The target is DNA-binding protein HU from Nostoc sp.: MNKGELVDAVAEKASVTKKQADAVLTAALETIIEAVSSGDKVTLVGFGSFESRERKAREGRNPKTNEKMEIPATRVPAFSAGKLFREKVAPPKA

The starting antibody Fv, numbered sequentially along each chain, is: VH: QVQLVQSGAEVKKPGASVKVSCKASGYTFTKYNMHWVRQAPGQGLEWIGYIFPKNGQAYYNQKFKNRVTMTRDTSTSTAYMELSRLRSEDTAVYYCARFGMIRENKILVMDIWGQGTTLTVSS VL: DIQMTQSPSSLSASVGDRVTITCKASQSLQLLTRNYLNWYQQKPGKAPKLLIYAASILQSGVPSRFSGSGSGTDFTLTISPVQAEDFATYYCQQSLTEPYTFGAGTKLELK

In silico complex, binder last:
Amino acid sequence: MNKGELVDAVAEKASVTKKQADAVLTAALETIIEAVSSGDKVTLVGFGSFESRERKAREGRNPKTNEKMEIPATRVPAFSAGKLFREKVAPPKA
Amino acid sequence: QVQLVQSGAEVKKPGASVKVSCKASGYTFTKYNMHWVRQAPGQGLEWIGYIFPKNGQAYYNQKFKNRVTMTRDTSTSTAYMELSRLRSEDTAVYYCARFGMIRENKILVMDIWGQGTTLTVSS
Amino acid sequence: DIQMTQSPSSLSASVGDRVTITCKASQSLQLLTRNYLNWYQQKPGKAPKLLIYAASILQSGVPSRFSGSGSGTDFTLTISPVQAEDFATYYCQQSLTEPYTFGAGTKLELK
């Protein structure tokens, strides 16, 4: 499912036009990106949260030379799924 | 009233270090990133890096790698920038600037600036 | 790194004139629909002051004679009509990717 397909489904579910659904979804994504980029956390109760996390410097290998190299510390966006979301996705209990 | 007040002018010799302070008031210090920007005499603006005051994590322009350290003291609402192994080309005015928070519809922008701290590096 | 090219480097104007300053980025500053381009004003001996963010949004307290436009790589700051207090240096700045970079500045002088 790509963004266009998601917009179509949202428009139908919310009984709005595709144009309205696209505008709202795009604004939500932009808002989350900007908040996380500035160090804020976006929490959607019952769904999950978005935040930035530091990745520590670590050792790796150059894929071209197979020599050891340091992978420098970086900052990455991260999503933490909420309990209900995790439970919905989890396989059935035996 | 939102305000950033920086420490006074500094004169240093090459090879020394300098630590500039930036005291914030009028807002919640830990909710806004603090950026540092410098301006050499007669020159434009150069971004140095920023710190997240909430957890103390900092990120630097690669140009200043291993020479700059940003810290903060949340109890005094004060950010610090330390520049080491000073050279004559580090002579500049150094600004702290608050990065706008998205909840106030400020989008990845430096909305409040300190008055600047003049650093002179000379023999 | 994204290079920011401003033009002109300086210009002269009279009070009442309309002036246009341009800013070109070495790569697009657009992510989704947002353009991460900011404009600052700096008077001699003073800190920069935010005028416009996200290419076209006016900072609170900035007069409506200032406006920003453009998208992608090409952006424009317009001052109309120029007032006596507008003689200053203007900087564009991208906040899309680190290191955040500034244009070299445009000095607006009284003719």

All structures and binding effects described here are computed predictions, and none is an experimental measurement.

## Mutant 1

Heavy N33Y+I107N and light Y36H alter the starting design, our first lead. Heavy Asn33 hydrogen-bonds to the backbone of target Ser38. Heavy Ile107 and light Tyr36 lie against target Glu34, the tyrosine also donating a hydrogen bond.

The mutant ranks far lower and is dropped. It has no reliable modelled placement, so disruption around Ser38 and Glu34 is only a plausible explanation.

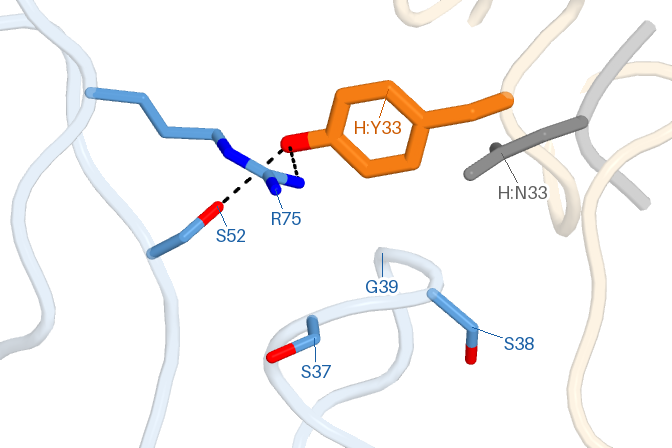
Heavy N33Y is shown with the old side chain gray, the new one orange, and target residues including Ser38 and Arg75 blue. Throughout, dashed lines are the polar contacts of just the one model drawn; the text goes by what most predictions agree on, which may be fewer bonds.

## Mutant 2

Next come heavy Y50W+I107R and light R34Y. Heavy Tyr50 hydrogen-bonds to target Arg75, and heavy Ile107 touches target Glu34. Light Arg34 forms a salt bridge with that glutamate and a backbone hydrogen bond to target Glu30.

This mutant scores slightly below the current lead, which stays. In a shifted pose, heavy Arg107 pairs with both glutamates, but light Tyr34 only grazes Glu30 and heavy Trp50 rests on target Ser38 and Gly39. The new salt bridges may not quite repay the lost polar contacts.

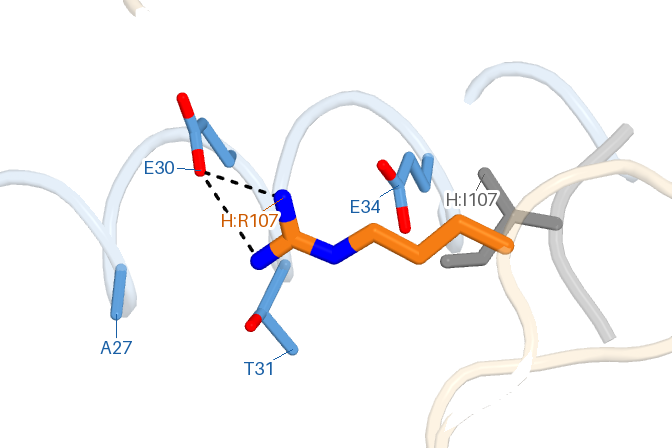
Heavy I107R is shown with target Glu30, Thr31 and Glu34.

## Mutant 3

Heavy F52L+K106Y replaces a phenylalanine resting on target Gly39 and a lysine with no steady partner.

The mutant is predicted to bind more tightly and becomes the current lead. Heavy Tyr106 lies against target Thr31 and Ala35, while heavy Ile102 leaves Ala35 and heavy Leu52 only brushes the target. An aromatic ring covering this helix surface is the likely gain, although neither mutation is tested alone.

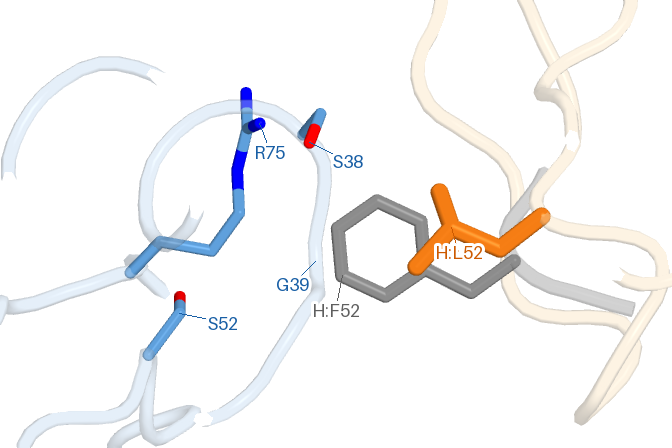
Heavy F52L is shown with target Ser38, Gly39 and Arg75.

## Mutant 4

Heavy N105K+L108R and light Y36R add positive charges around target Glu34. Heavy Asn105 grazes it, heavy Leu108 touches it and target Ser38, and light Tyr36 hydrogen-bonds to it.

The combination is predicted to be very harmful and is discarded. No dependable pose emerges. Although opposite charges attract, these long, charged side chains may crowd and repel one another.

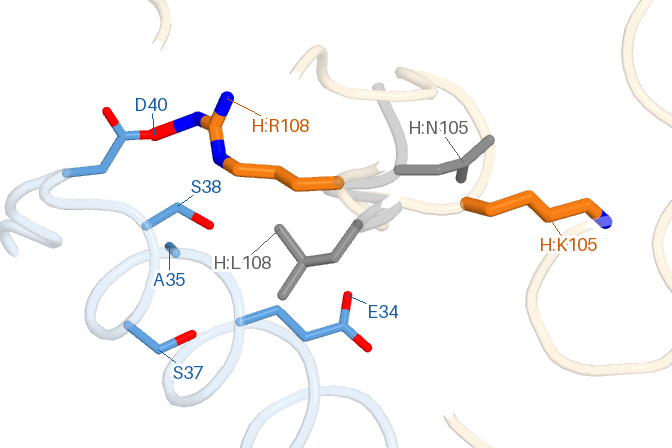
Heavy N105K+L108R is shown with target Glu34, Ser38 and Asp40.

## Mutant 5

Light Y36R returns with heavy Q57N+L108K. Light Tyr36 and heavy Leu108 both contact target Glu34, while heavy Gln57 just reaches target Glu54.

Predicted binding is much weaker, and the current lead stands. The new contacts are uncertain. As in mutant 4, trading the tyrosine and leucine for positive charges is a reasonable suspect.

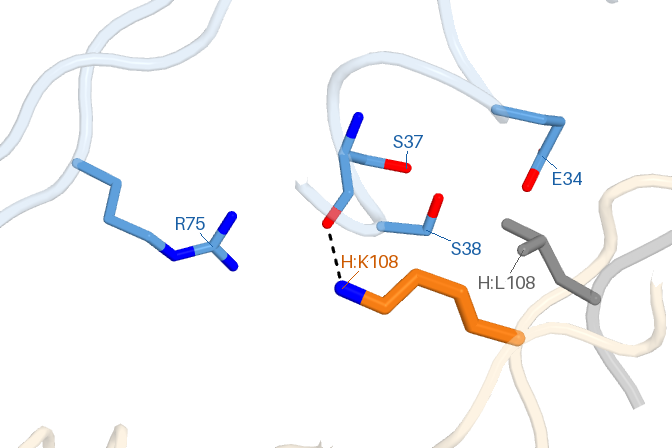
Heavy L108K is shown with target Glu34, Ser37 and Ser38.

## Mutant 6

Heavy Q57K+F99N changes the glutamine that skims target Glu54 and a phenylalanine without steady target contact.

The mutant ranks about level with the current lead and is not kept. Heavy Lys57 forms a salt bridge to Glu54, heavy Tyr59 gains a hydrogen bond to it, and heavy Asn99 grazes target Ser38. The bridge may add little because pairing charges costs them favorable interactions with water.

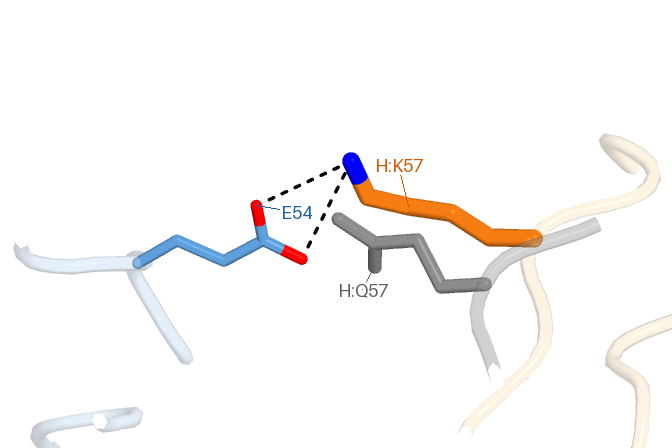
Heavy Q57K is shown with target Glu54.

## Mutant 7

Heavy N33Q+Y106N accompanies light L31Y. Heavy Asn33 bonds to the target Ser38 backbone, heavy Tyr106 covers target Thr31 and Ala35, and light Leu31 meets target Ile33.

Scoring far below the current lead, the mutant is set aside. Its pose is unresolved, but losing one ring and forcing another into a leucine's space could both spoil the fit.

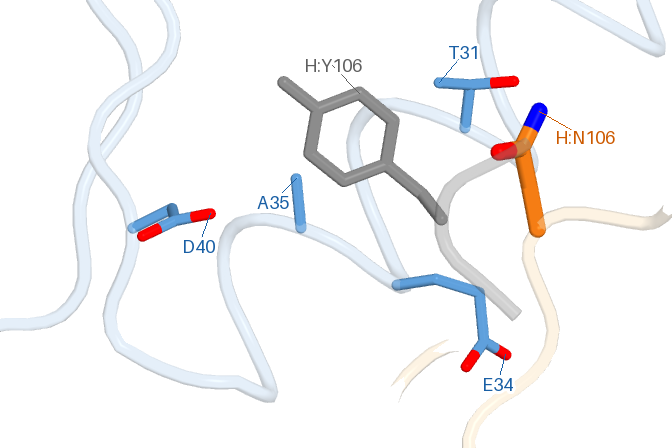
Heavy Y106N is shown with target Thr31, Glu34 and Ala35.

## Mutant 8

Heavy Q57N+M101I shortens the glutamine beside target Glu54 and replaces a methionine touching target Ala35.

The pair is predicted to be harmless but no better, so the current lead remains. Heavy Asn57 still only skims Glu54, and heavy Ile101 has no steady contact. New contacts between heavy Tyr59 and Glu54 may offset that loss.

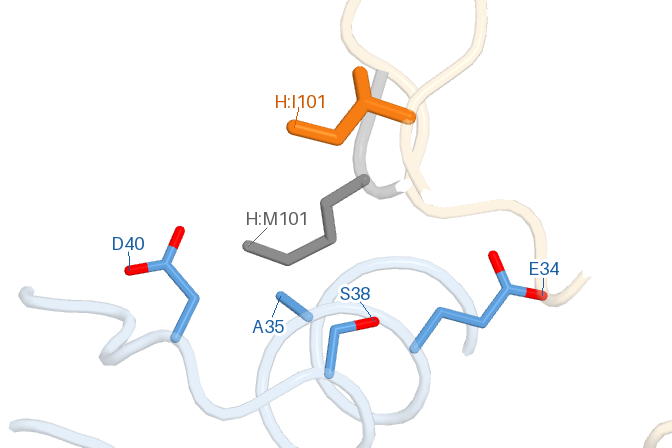
Heavy M101I is shown with target Glu34, Ala35 and Ser38.

## Mutant 9

Heavy I107Y+L108H joins light L32R. Heavy Ile107 grazes target Glu34, heavy Leu108 touches Glu34 and target Ser38, and light Leu32 sits against target Leu29 and Glu30.

The mutant ranks far lower and is rejected. Heavy His108 hydrogen-bonds to target Glu34, Ser37 and Ser38, while heavy Tyr107 finds no steady partner. Light Arg32 bonds to target Asp22 and Thr26 but approaches the positive target Lys3. Repulsion and lost hydrophobic contact may outweigh the added polar bonds.

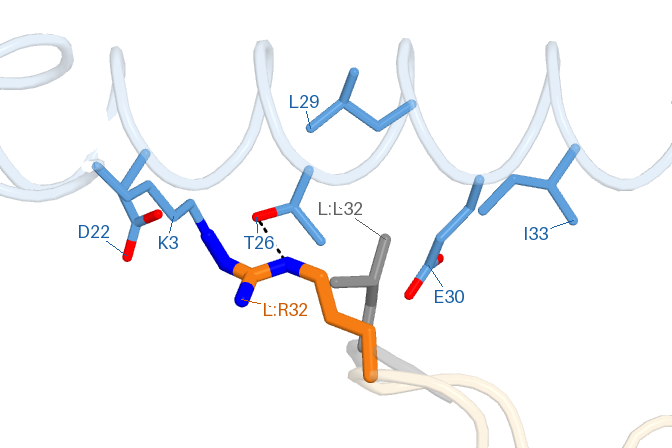
Light L32R is shown with target Lys3, Asp22, Thr26 and Leu29.

## Mutant 10

Here the mutations are heavy M101R+L108N and light R34H. Heavy Met101 touches target Ala35, heavy Leu108 meets target Glu34 and Ser38, and light Arg34 bonds to target Glu30 and Glu34.

Predicted binding hardly changes, and the current lead is retained. Light His34 keeps the backbone bond to Glu30 and hydrogen-bonds to Glu34, perhaps substituting for the salt bridge. Heavy Arg101 has no steady contact and heavy Asn108 only faint ones, so the leucine appears replaceable here.

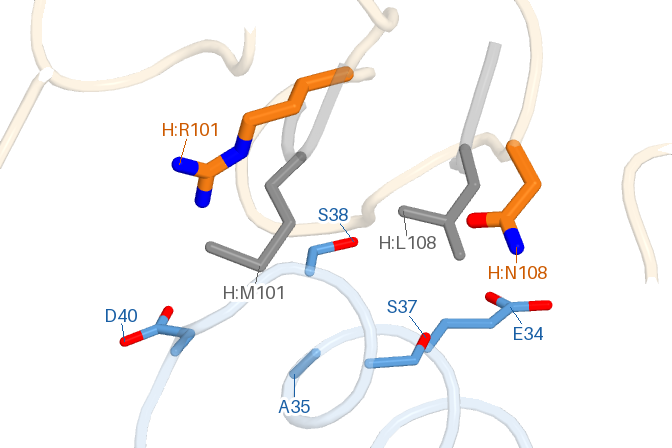
Heavy M101R+L108N is shown with target Glu34, Ala35 and Ser38.

## Mutant 11

In heavy L52T+Y106H+L108R, the outgoing Leu52 brushes target Ser38 and Gly39, Tyr106 covers target Thr31 and Ala35, and Leu108 touches target Glu34 and Ser38.

This set is predicted to bind much more weakly and is dropped. Without a trustworthy pose, the best clue is repetition: a positive charge at heavy 108 again accompanies a large loss.

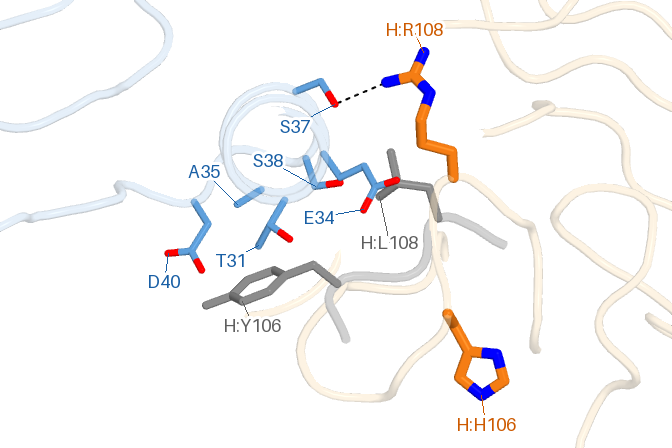
Heavy Y106H+L108R is shown with target Thr31, Glu34, Ala35 and Ser38.

## Mutant 12

Heavy M101Y and light L32Y+T33M introduce larger side chains. Heavy Met101 touches target Ala35, and light Leu32 touches target Leu29 and Glu30. Light Thr33 meets target Thr26 and holds Glu30 through backbone and side-chain hydrogen bonds.

The mutant scores far below the current lead and goes no further. Its placement is unclear, though methionine lacks threonine's bonding hydroxyl and the added bulk may not fit.

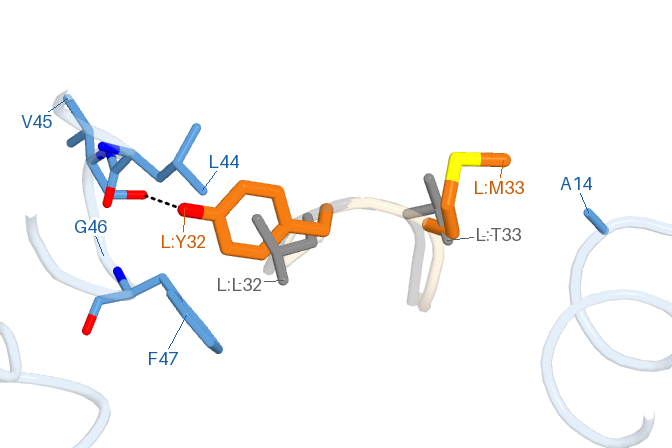
Light L32Y+T33M is shown with target Leu44, Val45 and Phe47, the old binder overlaid on the new pose.

## Mutant 13

Heavy N33L+Q57N+G100N replaces the asparagine bonded to the target Ser38 backbone, the glutamine skimming target Glu54, and a glycine without steady contact.

It ranks higher and becomes the current lead. Heavy Leu33 rests against Ser38, heavy Asn57 and Tyr59 hydrogen-bond to Glu54, and heavy Asn100 has no steady partner. Light Glu98 loses its salt bridge to target Arg75, and light Arg34 its backbone bond to target Glu30. Better seating against the target's strands may outweigh these losses, but no mutation can take sole credit.

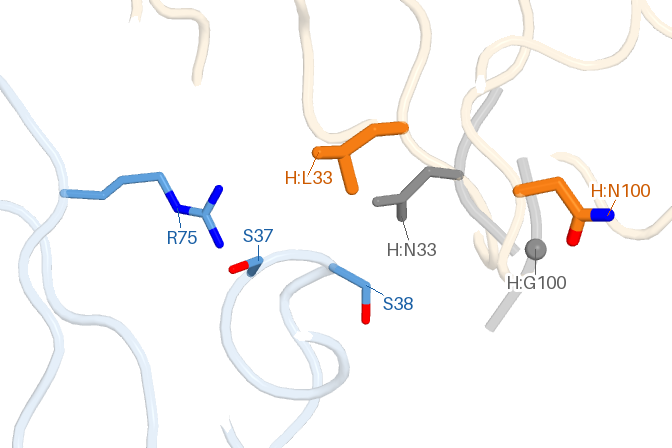
Heavy N33L+G100N is shown with target Ser37, Ser38 and Arg75.

## Mutant 14

Heavy M101H comes with light L31F+R34H. Heavy Met101 now touches target Glu34, light Leu31 meets target Ile33, and light Arg34 forms a salt bridge with target Glu30.

Together they are predicted to be very harmful and are not kept. The pose is unreliable. Mutant 10 tolerates light R34H and a change at heavy 101, casting some suspicion on the bulkier light Phe31, although the background differs.

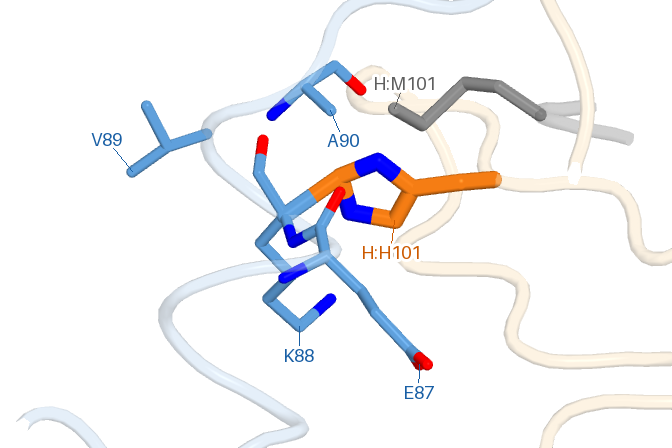
Heavy M101H is shown with target Glu87 through Ala90, the old binder overlaid on the new pose.

## Mutant 15

Heavy Y50G+Y106F changes two tyrosines. The first leans on target Arg75 and hydrogen-bonds to it, and the second touches target Thr31.

The mutant ranks far lower, leaving the current lead in place. No convincing complex is modelled. Removing a whole side chain at heavy 50 seems more disruptive than removing a hydroxyl at heavy 106, but the effects cannot be separated.

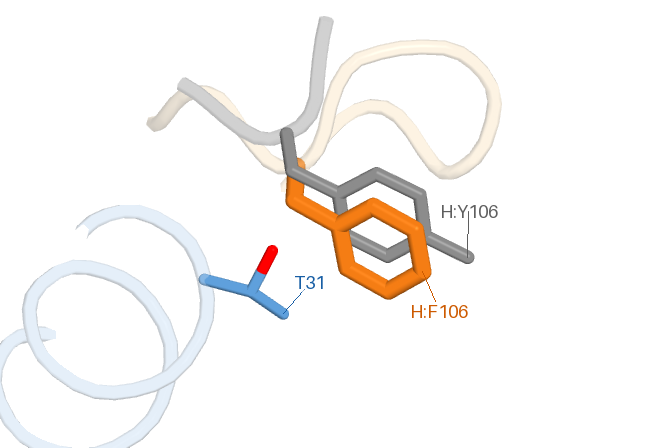
Heavy Y106F is shown with target Thr31.

## Mutant 16

Heavy M101R+Y106N+L108R reworks CDR-H3, where Met101 touches target Glu34 and Tyr106 touches target Thr31. Heavy Leu108 lies against target Ser37 and Ser38 and bonds to Glu34 through its own backbone.

Much weaker binding is predicted, with no settled pose, and the mutant is discarded. Losing the ring and adding charge at heavy 108 both echo earlier losses, and either could contribute.

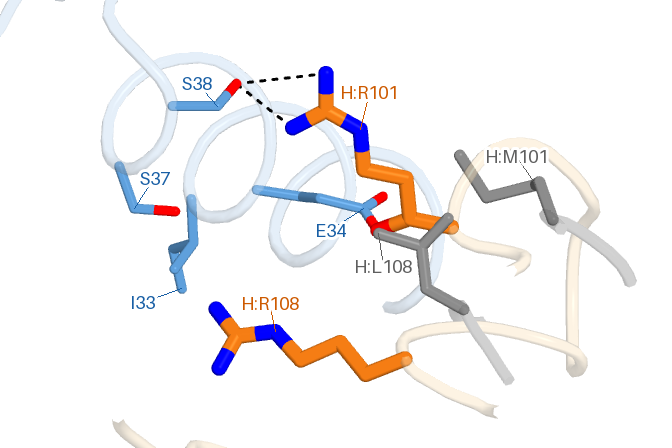
Heavy M101R+L108R is shown with target Glu34, Ser37 and Ser38, the old binder overlaid on the new pose.

## Mutant 17

Heavy N57Q+I102L replaces the asparagine hydrogen-bonded to target Glu54 and an isoleucine lacking steady contact.

The mutant scores about the same, and the current lead stays. Heavy Gln57 touches Glu54 without the hydrogen bond, and heavy Leu102 has no steady partner. This suggests that heavy Q57N is not the main source of the gain in mutant 13.

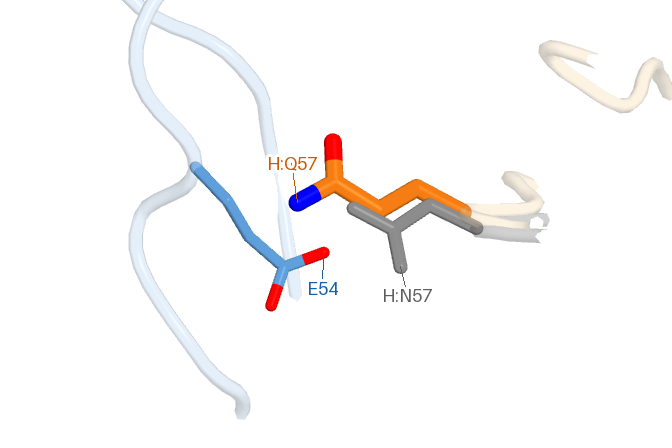
Heavy N57Q is shown with target Glu54.

## Mutant 18

Heavy Y32S+F99Y and light I57L all change residues without steady target contact.

The combination is predicted to be helpful and becomes the current lead. The new residues make no steady contact either, but heavy Tyr106 gains contact with target Glu34 and Ala35, while heavy Tyr50 keeps only its hydrogen bond to target Arg75. An indirect effect on loop shape is possible, though the contacts do not establish a cause.

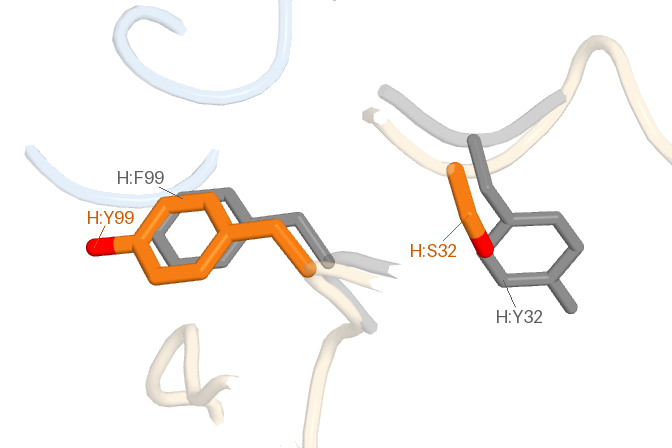
Heavy Y32S+F99Y is shown, with no target residue near enough to draw.

## Mutant 19

Heavy Y50E+L52D is combined with light R34K. Heavy Tyr50 hydrogen-bonds to target Arg75, heavy Leu52 rests against it, and light Arg34 pairs with target Glu30.

The mutant ranks lower and is not adopted. Heavy Glu50 forms a salt bridge to Arg75, but heavy Asp52 hardly reaches it, light Lys34 touches Glu30 without a bridge, and heavy Leu33 leaves target Ser38. The new charge pair apparently fails to cover these losses.

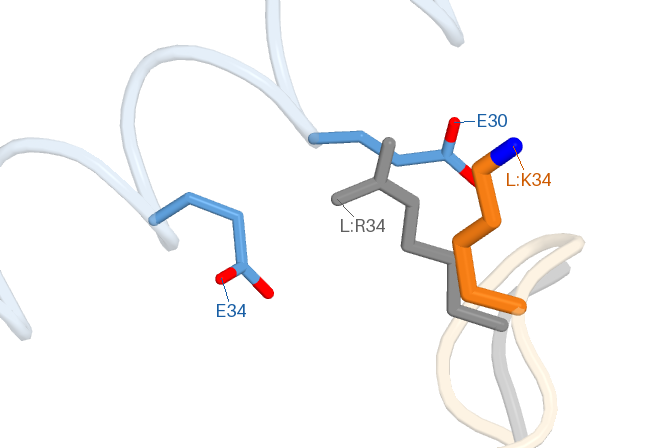
Light R34K is shown with target Glu30 and Glu34.

## What the predictions favor

The best design is mutant 18, which ranks far higher than the start and carries heavy Y32S+N33L+F52L+Q57N+F99Y+G100N+K106Y and light I57L: VH: QVQLVQSGAEVKKPGASVKVSCKASGYTFTKSLMHWVRQAPGQGLEWIGYILPKNGNAYYNQKFKNRVTMTRDTSTSTAYMELSRLRSEDTAVYYCARYNMIRENYILVMDIWGQGTTLTVSS VL: DIQMTQSPSSLSASVGDRVTITCKASQSLQLLTRNYLNWYQQKPGKAPKLLIYAASLLQSGVPSRFSGSGSGTDFTLTISPVQAEDFATYYCQQSLTEPYTFGAGTKLELK

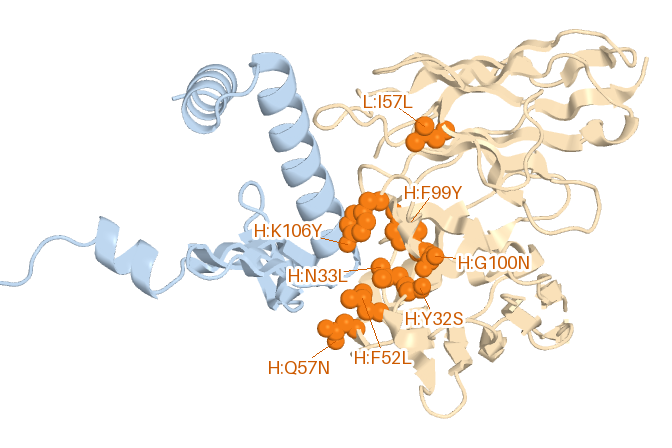
The final complex is shown with the target pale blue, the binder pale orange, and side chains that differ from the start as orange spheres.

The interface is modelled with moderate confidence, and because mutations always come in groups, preferences at single positions are inferences.

Along the target helix, the predictions favor hydrophobic cover with well-placed polar partners. Light Leu31 and Leu32 meet target Ile33 and Leu29, heavy Tyr106 spans target Thr31 to Ala35, and heavy Leu33 and Leu108 cover target Ser38. Target Glu30 takes hydrogen bonds from light Thr33 and a salt bridge from light Arg34. Target Glu34 accepts a hydrogen bond from light Tyr36, flanked by heavy Met101 and Ile107.

On the strands, they favor tyrosines at heavy 50 and 59, bonding to target Arg75 and Glu54 respectively, with heavy Leu52 against the arginine. Heavy 57 tolerates asparagine, glutamine or lysine.

They disfavor combinations that put positive charge at heavy 108, replace light Tyr36 or heavy Tyr50 or Tyr106, or enlarge light 31 to 33. Extra salt bridges bring no predicted gain in these mutants, so preserving the close fit along the helix looks more promising than adding charge.